# Shaping an antibody Fv against a methyltransferase domain-containing protein

The target is a methyltransferase domain-containing protein from unclassified Acidobacteriota, or possibly one domain of it: MLTNDDKRFFDEEKSLHEEKYLAGTNPRQQSGFGRDERDWERFRRPVAAPVEKDGTFLDVGCANGLLMESVVCWAAERGHSIEPYGLDISEKLAEIARQRLPPWRDRIFIGNALLWEPPSTFDFVRTEMVYVPNRRRQEYLERLLERVVAPGGRLIVCSYGSSRPEGARAESLVEEIQDWGLPVDGIHDVVSAEHGFVITRVISVAR

The starting Fv, numbered sequentially along each chain, is: VH: EVQLVESGGGLVQPGGSLRLSCAASGFTIRNSYIHWVRQAPGKGLEWVAATYPSRNEITYADSVKGRFTISADTSKNTAYLQMNSLRAEDTAVYYCARGLGSGDDNKAYWGQGTLVTVSS VL: DIQMTQSPSSLSASVGDRVTITCRASQSISIFVAWYQQKPGKAPKLLIYSAATLESGVPSRFSGSRSGTDFTLTISSLQPEDFATYYCQQYYDLWTFGQGTKVEIK

The predicted pose of the binder on its target:
Amino acid sequence: MLTNDDKRFFDEEKSLHEEKYLAGTNPRQQSGFGRDERDWERFRRPVAAPVEKDGTFLDVGCANGLLMESVVCWAAERGHSIEPYGLDISEKLAEIARQRLPPWRDRIFIGNALLWEPPSTFDFVRTEMVYVPNRRRQEYLERLLERVVAPGGRLIVCSYGSSRPEGARAESLVEEIQDWGLPVDGIHDVVSAEHGFVITRVISVAR
Amino acid sequence: EVQLVESGGGLVQPGGSLRLSCAASGFTIRNSYIHWVRQAPGKGLEWVAATYPSRNEITYADSVKGRFTISADTSKNTAYLQMNSLRAEDTAVYYCARGLGSGDDNKAYWGQGTLVTVSS
Amino acid sequence: DIQMTQSPSSLSASVGDRVTITCRASQSISIFVAWYQQKPGKAPKLLIYSAATLESGVPSRFSGSRSGTDFTLTISSLQPEDFATYYCQQYYDLWTFGQGTKVEIK
């Protein structure tokens, strides 16, 4: 159930992402990524690292679908066939994903990640904890593992940060997830060469 | 298992008509793109027509517009290609296919084809 | 209307050769390219979809890649059963096939 504070959180986050992403003029900007294509691959390829078998992949918070599209290619380079799906709370962003990826249009769902009931389970489920209110993060990951991730699958939790000293830091998350009793089976980082800041952290959690 | 079986091919004179059938099993054609693709002897693959029955979507290649009609009977899980005003250049093996991105498995399935010969 | 320009139209090769076939799309089509193998008298057989994803049961010597609107099928070490005609196909909007590449024994 959503409290009034929860509803405000989701309304505000949706509006913020729609304003920023719809102002973009290329697919990377419309996925919230402000760097060029070479940096996209370097900083996001670790999302595919936990994909160690063939299967289905759900991107929770898929925006315009660029990441799920990219993961298919990155997994294929390592010999894995992935069937991608997406979920986003924003109908506007989901429709952009459907227009960009017409063969997968029926695989793009609209819904609130905390409440959404999946049509099936998925072998890999990717998300970020910033998509839900802080107080609901444990419940969120536990629900995904119980109801959305297929038996033998993995939950992939991403955290992003700036390479710049003045920019936002990526959240650590690992000890928090472990303290909740959730079995972390992989950590994949990209760090900045200049400062050693974590730009991308990908945490895989076994089901 | 997904299967597509074409039938209805044969010899026909120019100006004649023929109806091809594509019987599907292992999936429901109502919510799928069903395609007809043809291949003339010694030539490449040529897309002919597509339908998505539940969306009432029908599209034709320019070479067959006005002469061919694609349809579906979802109660029989079968698609059809009605070919009228046939010409010699319509001679080909006609394949029925379920499109990539149709259904939940993102795979293409092809029938074995049925030969249509248009000759005097 | 999306055109797929496939090259070469034919090639001669020996068992063990590395073979490369290319297709160029007339517009951006993301990764929605498939590659088929066809032998005489048979339906096309899907090898690769989503530009680089290998279909189940297809040998690992087949691979696909994408650079912008340029797509490549590679056979790393040609085998006797690989002599066939190959087609690229876009499935971004409707279907369009490349003209085909006949791979013949030298």

All structures and binding changes here are computed predictions, not laboratory measurements.

## The light-chain loops and CDR-H1

Round 1 combines light-chain Ser30Glu and Tyr91Val. Ser30 hydrogen-bonds to target Glu69, and Tyr91 rests on target Pro103. Were the binder to take on both, the predicted result would be a large loss of binding, so neither is kept. The variant cannot be placed reliably on the target. Repulsion from Glu69 and lost aromatic packing are both plausible causes.

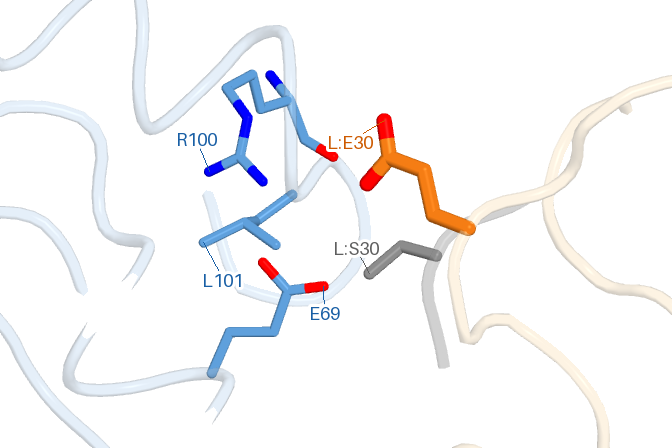
Light-chain Ser30Glu is overlaid on the earlier pose, with the old side chain gray, the new one orange, and target Glu69, Arg100 and Leu101 blue. Dashes in these pictures mark polar contacts in a single prediction; a bond that most other predictions lack is treated as absent in the text.

Round 2 makes heavy-chain Tyr33Gln, at a CDR-H1 position with no consistent target contact. The predicted verdict is a gain, and the mutation is kept. Gln33 makes no stable contact either, but heavy-chain Glu57 gains a salt bridge to target Arg105, suggesting an indirect benefit through CDR-H2.

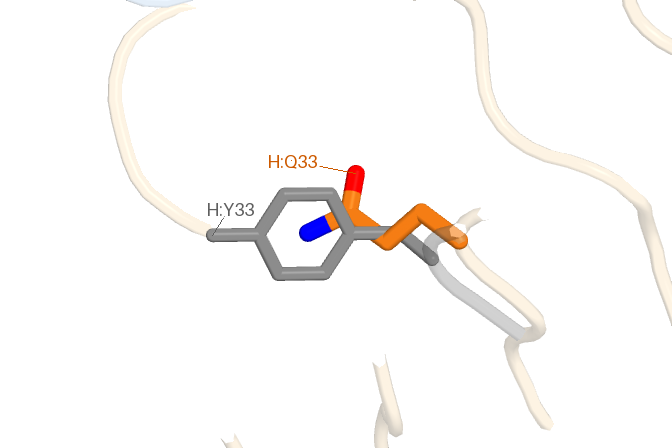
Heavy-chain Tyr33Gln is shown with no target residue near enough to draw.

Round 3 pairs light-chain Tyr49Ile and Thr53Asn. Framework Tyr49 hydrogen-bonds to target Glu83, while Thr53 in CDR-L2 lies against target Ser81. The prediction flags a large possible affinity loss, and the pair is dropped. No dependable pose emerges. Isoleucine cannot supply tyrosine's hydrogen bond, although Asn53 may share the blame.

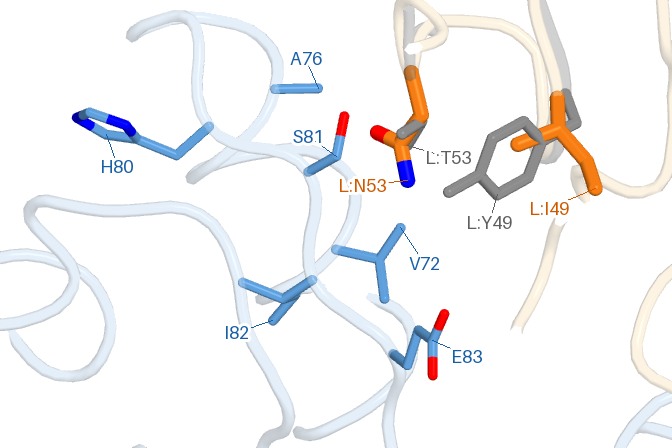
Light-chain Tyr49Ile and Thr53Asn appear with target residues including Ser81, Ile82 and Glu83.

## CDR-H2 and other polar contacts

Round 4 tries heavy-chain Glu57Ile with light-chain Ser30Asn. Glu57 forms the salt bridge to target Arg105, and Ser30 bonds to target Glu69. Judged against the best design so far, the pair confers greatly diminished predicted binding and is discarded. The pose is uncertain. Removing the charge partner of Arg105 is a likely cost, but the two effects are not separated.

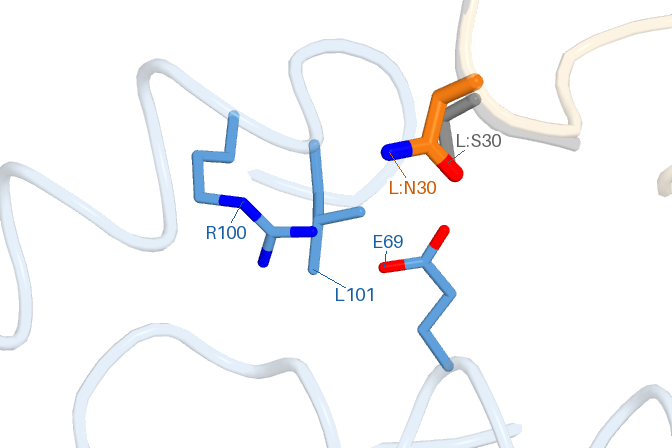
Light-chain Ser30Asn is overlaid on the earlier pose beside target Glu69, Arg100 and Leu101.

Round 5 introduces heavy-chain Arg55Lys and Asn106Ala. Arg55 forms a salt bridge with target Asp106 while pressing against positively charged target Arg105. Asn106, in CDR-H3, only grazes target Glu83 and Arg107. If the binder takes on both, its engagement is expected to be enhanced, and both are carried forward.

Lys55 keeps the salt bridge without crowding Arg105, and Ala106 remains peripheral. Relief of like-charge repulsion may explain the gain, though neither mutation is tested alone.

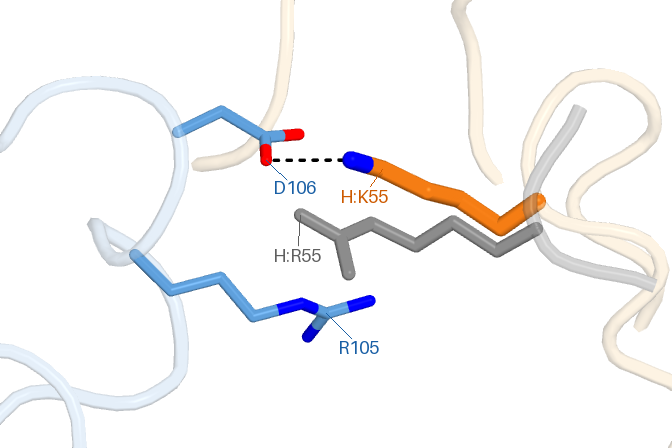
Heavy-chain Arg55Lys is shown with target Arg105 and Asp106.

Round 6 changes only the salt-bridge partner of target Arg105, through heavy-chain Glu57Tyr. Were the binder to adopt it, the result would be a large loss of modelled binding, so Glu57 stays. Again there is no trustworthy pose. Together with round 4, this suggests that the site favors a carboxylate over a bulky, uncharged side chain.

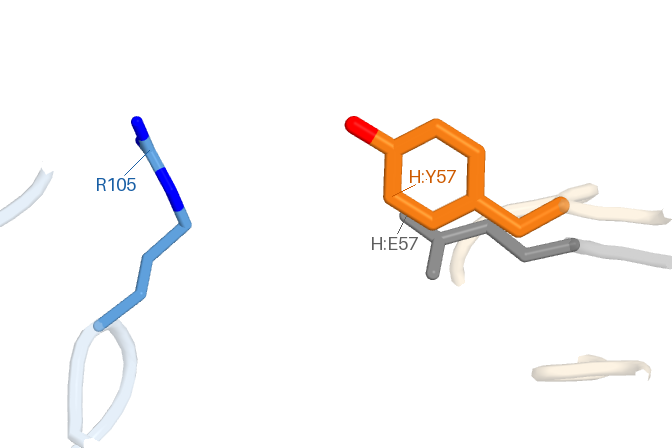
Heavy-chain Glu57Tyr appears beside target Arg105.

## Packing by CDR-L1 and CDR-H3

Round 7 makes light-chain Ile31Val. Ile31 nestles against target Glu69, Val72, Cys73 and Trp104. The computed verdict is neutral, and isoleucine stays. Valine, one carbon smaller, retains only the Trp104 contact, which suggests that the other three contribute little.

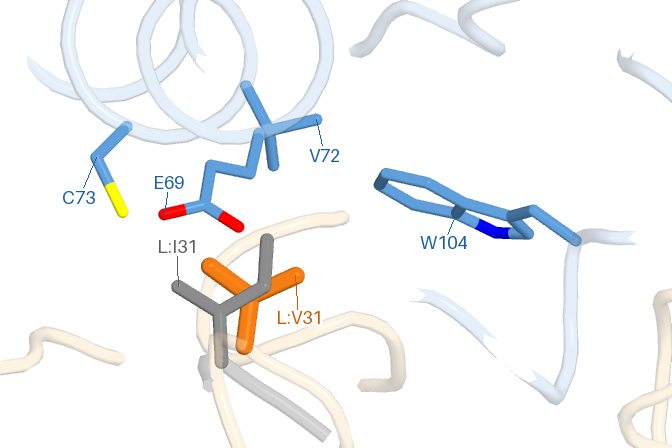
Light-chain Ile31Val is shown with target Glu69, Val72, Cys73 and Trp104.

Round 8 combines heavy-chain Gly103Leu and Ala106Lys in CDR-H3. Gly103 brushes target Asp106, and Ala106 scarcely reaches target Glu83 and Arg107. The prediction flags little change in affinity, and neither is adopted.

Leu103 packs against target Tyr85, Asp106 and Arg107 and adds a backbone hydrogen bond to Tyr85. Lys106 lies against Glu83. The cost of burying polar groups or ordering long side chains may offset these added contacts.

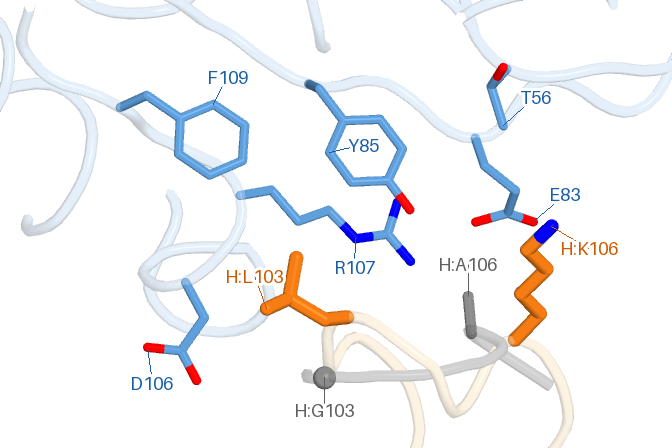
Heavy-chain Gly103Leu and Ala106Lys appear with target residues including Glu83, Tyr85, Asp106 and Arg107.

Round 9 tests heavy-chain Gly101Glu, where glycine lightly touches target Pro103, Trp104 and Arg107. Judged against the best design so far, it confers diminished predicted binding and is rejected. Glu101 meets Pro103 but forms no salt bridge with Arg107. It may bring an unpaired charge into a tight space, or restrict a backbone that needs glycine's freedom.

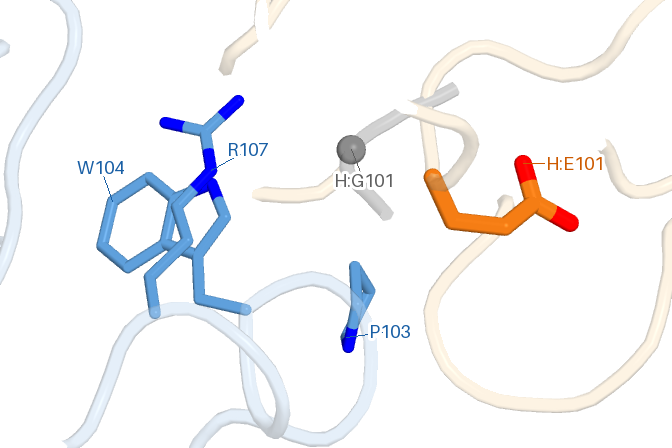
Heavy-chain Gly101Glu is shown with target Pro103, Trp104 and Arg107.

## CDR-L2 and contacts along the target helices

Round 10 makes light-chain Ala52Leu, where alanine just reaches target Ala76. If the binder takes this on, its modelled engagement is enhanced, so Leu52 joins the best design so far. Leucine packs against target Glu77, probably because its longer side chain spans a gap to the helix. Even a charged residue such as glutamate offers nonpolar carbons for packing.

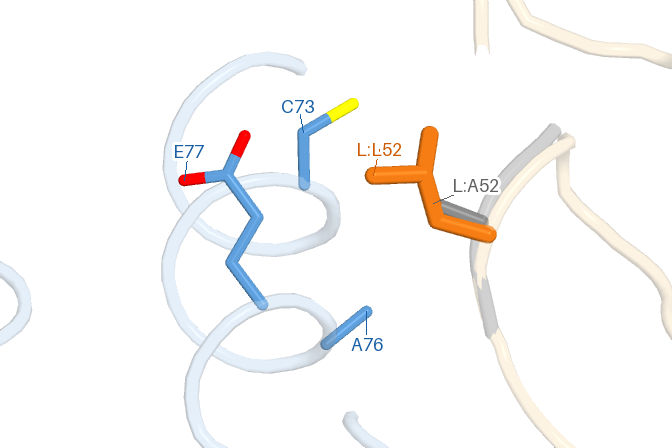
Light-chain Ala52Leu appears with target Cys73, Ala76 and Glu77.

Round 11 pairs heavy-chain Tyr52His with light-chain Ile31Phe. Tyr52 lies against target Arg105 and Asp106, hydrogen-bonding to the latter, while Ile31 touches target Val72, Cys73 and Trp104. Were both adopted, predicted binding would fall sharply, so they are set aside. No reliable pose is found. Histidine may be too short to reproduce tyrosine's bond, or phenylalanine too bulky for its site.

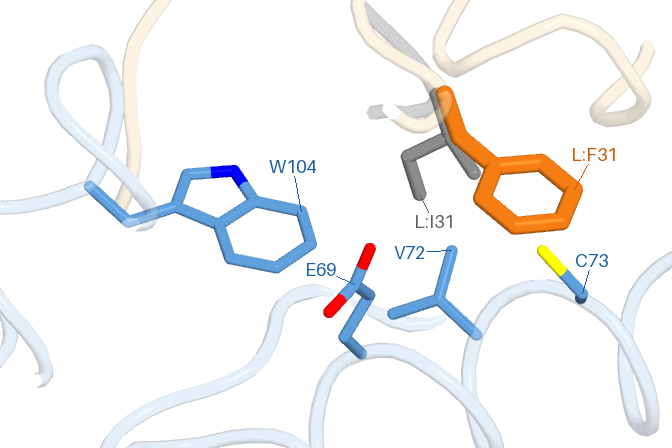
Light-chain Ile31Phe is overlaid on the earlier pose with target Glu69, Val72, Cys73 and Trp104.

Round 12 combines heavy-chain Asp104Gly and light-chain Leu52Phe. Asp104 skims target Tyr85, and Leu52 rests on target Glu77. The predicted verdict is neutral, and neither is kept.

Gly104 gains a backbone hydrogen bond to Tyr85, Phe52 shifts to target Cys73, and light-chain Tyr49 gains packing with target Glu83. Meanwhile, heavy-chain Ser102 loses its backbone bond to target Pro103, and light-chain Ile31 leaves Cys73. The gains and losses appear to cancel.

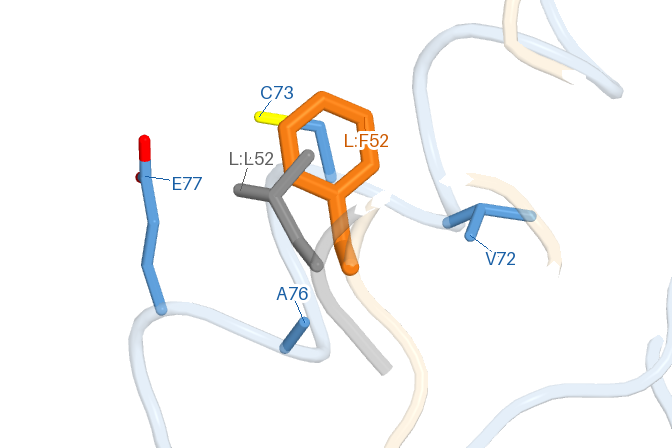
Light-chain Leu52Phe is shown with target Val72, Cys73, Ala76 and Glu77.

Round 13 tries light-chain Glu55Asn, at a CDR-L2 position without a lasting target contact. The prediction flags essentially unchanged affinity, and Glu55 stays. Asn55 likewise finds no partner. The backbone bond between heavy-chain Ser102 and target Pro103 disappears again, suggesting that it is dispensable.

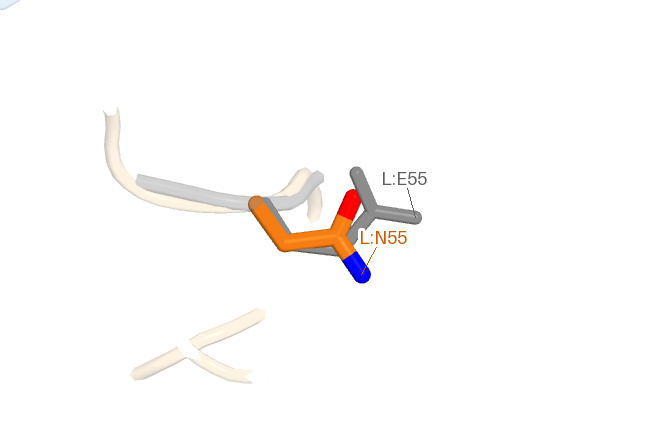
Light-chain Glu55Asn appears with no target residue close enough to draw.

## Across the light-chain and heavy-chain loops

Round 14 introduces light-chain Ser30Arg and Leu94Pro. Ser30 hydrogen-bonds to target Glu69, while Leu94 in CDR-L3 has no regular target contact. Judged against the best design so far, the pair confers improved predicted binding and is carried forward.

The contacts do not explain this gain. Arg30 gives up the hydrogen bond and sits near the like charge of target Arg100, while Pro94 makes no steady contact. Proline might stiffen its loop, but neither mutation can be credited alone.

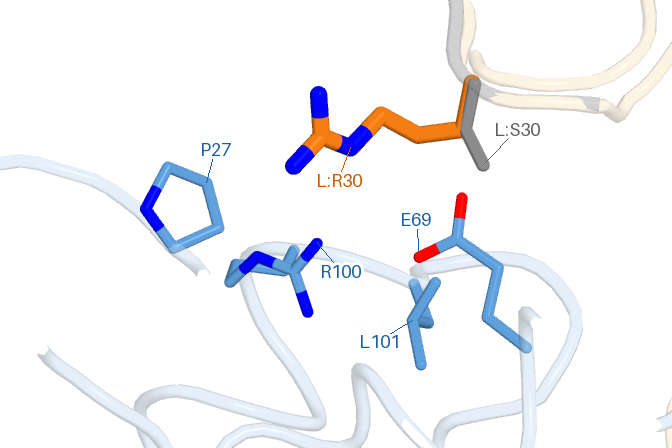
Light-chain Ser30Arg is shown with target Pro27, Glu69, Arg100 and Leu101.

Round 15 tests light-chain Leu52Phe alone, replacing the leucine that lies on target Glu77. If the binder takes it on, engagement is expected to stay about the same, so Leu52 remains. Phe52 contacts target Val72 and Cys73 as light-chain Ile31 loses Cys73. Heavy-chain Gly103 gains a backbone bond to target Tyr85, and light-chain Tyr49 packs against target Glu83. As in round 12, the ring seems to redistribute contacts without a net benefit.

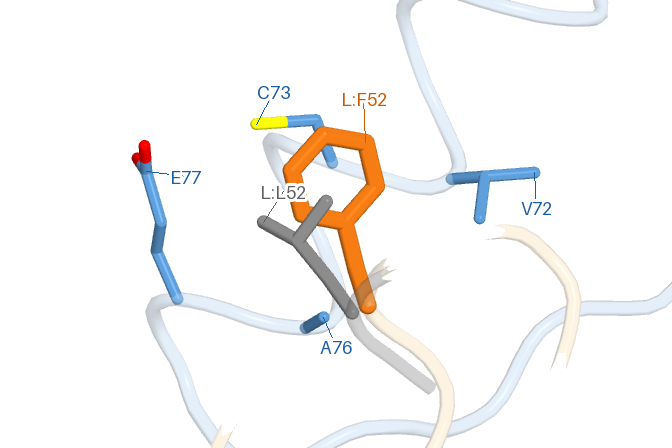
Light-chain Leu52Phe appears beside target Val72, Cys73, Ala76 and Glu77.

Round 16 combines heavy-chain Tyr52Asp and Ser102Lys. Tyr52 rests on target Arg105 and hydrogen-bonds to target Asp106, which Ser102 also touches. Were the binder to take on both, the predicted result would be a loss of binding, so they are dropped.

Lys102 forms a salt bridge with Asp106, and light-chain Arg30 now touches target Glu69. However, Asp52 has no stable contact, and heavy-chain Lys55 and Glu57 both lose their salt bridges. One new ion pair apparently cannot replace the CDR-H2 network.

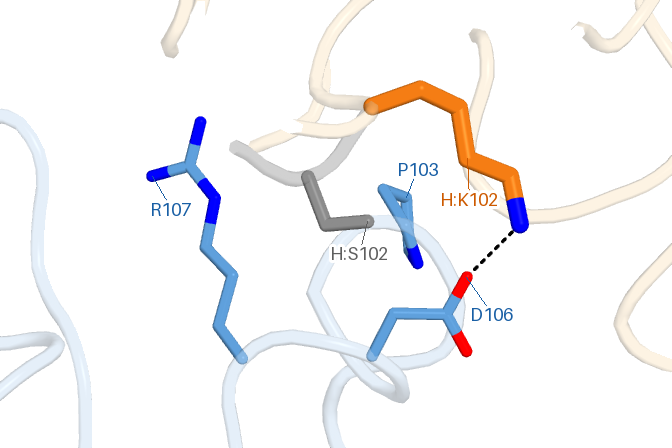
Heavy-chain Ser102Lys is shown with target Pro103, Asp106 and Arg107.

## The whole interface

The best design overall comes from round 14. It carries heavy-chain Tyr33Gln, Arg55Lys and Asn106Ala, with light-chain Ser30Arg, Ala52Leu and Leu94Pro. Its interface is confidently modelled, and its predicted binding is far better than that of the starting Fv.

Its sequence is: VH: EVQLVESGGGLVQPGGSLRLSCAASGFTIRNSQIHWVRQAPGKGLEWVAATYPSKNEITYADSVKGRFTISADTSKNTAYLQMNSLRAEDTAVYYCARGLGSGDDAKAYWGQGTLVTVSS VL: DIQMTQSPSSLSASVGDRVTITCRASQSIRIFVAWYQQKPGKAPKLLIYSALTLESGVPSRFSGSRSGTDFTLTISSLQPEDFATYYCQQYYDPWTFGQGTKVEIK

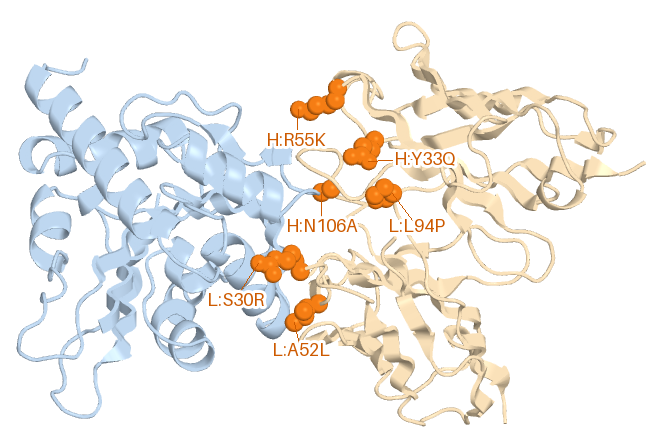
The final complex shows the target in pale blue, the binder in pale orange, and side chains changed from the start as orange spheres.

Around target Arg105 and Asp106, the predictions favor complementary heavy-chain partners: an acid at 57, lysine at 55, and tyrosine at 52 for both packing and hydrogen bonding. Glycine suits heavy-chain 101, which in the final model makes a backbone hydrogen bond to target Arg107.

On the light chain, the favored design keeps aromatic Phe32, Tyr91 and Tyr92 against the target loop from Leu101 to Trp104, although positions 32 and 92 are never varied. It has a modest branched side chain at 31 and a hydrophobic residue larger than alanine at 52. Light-chain Tyr49, Thr53 and the Leu54 backbone hold the target strand at Ser81 and Glu83.

The predictions argue against glutamate at heavy-chain 101 and bulky, uncharged residues at heavy-chain 57. Paired mutations also counsel caution about replacing the contacting tyrosines, or placing an acid at light-chain 30 or a ring at light-chain 31. They favor preserving the charge network and the aromatic packing, since extra contacts alone need not improve predicted binding.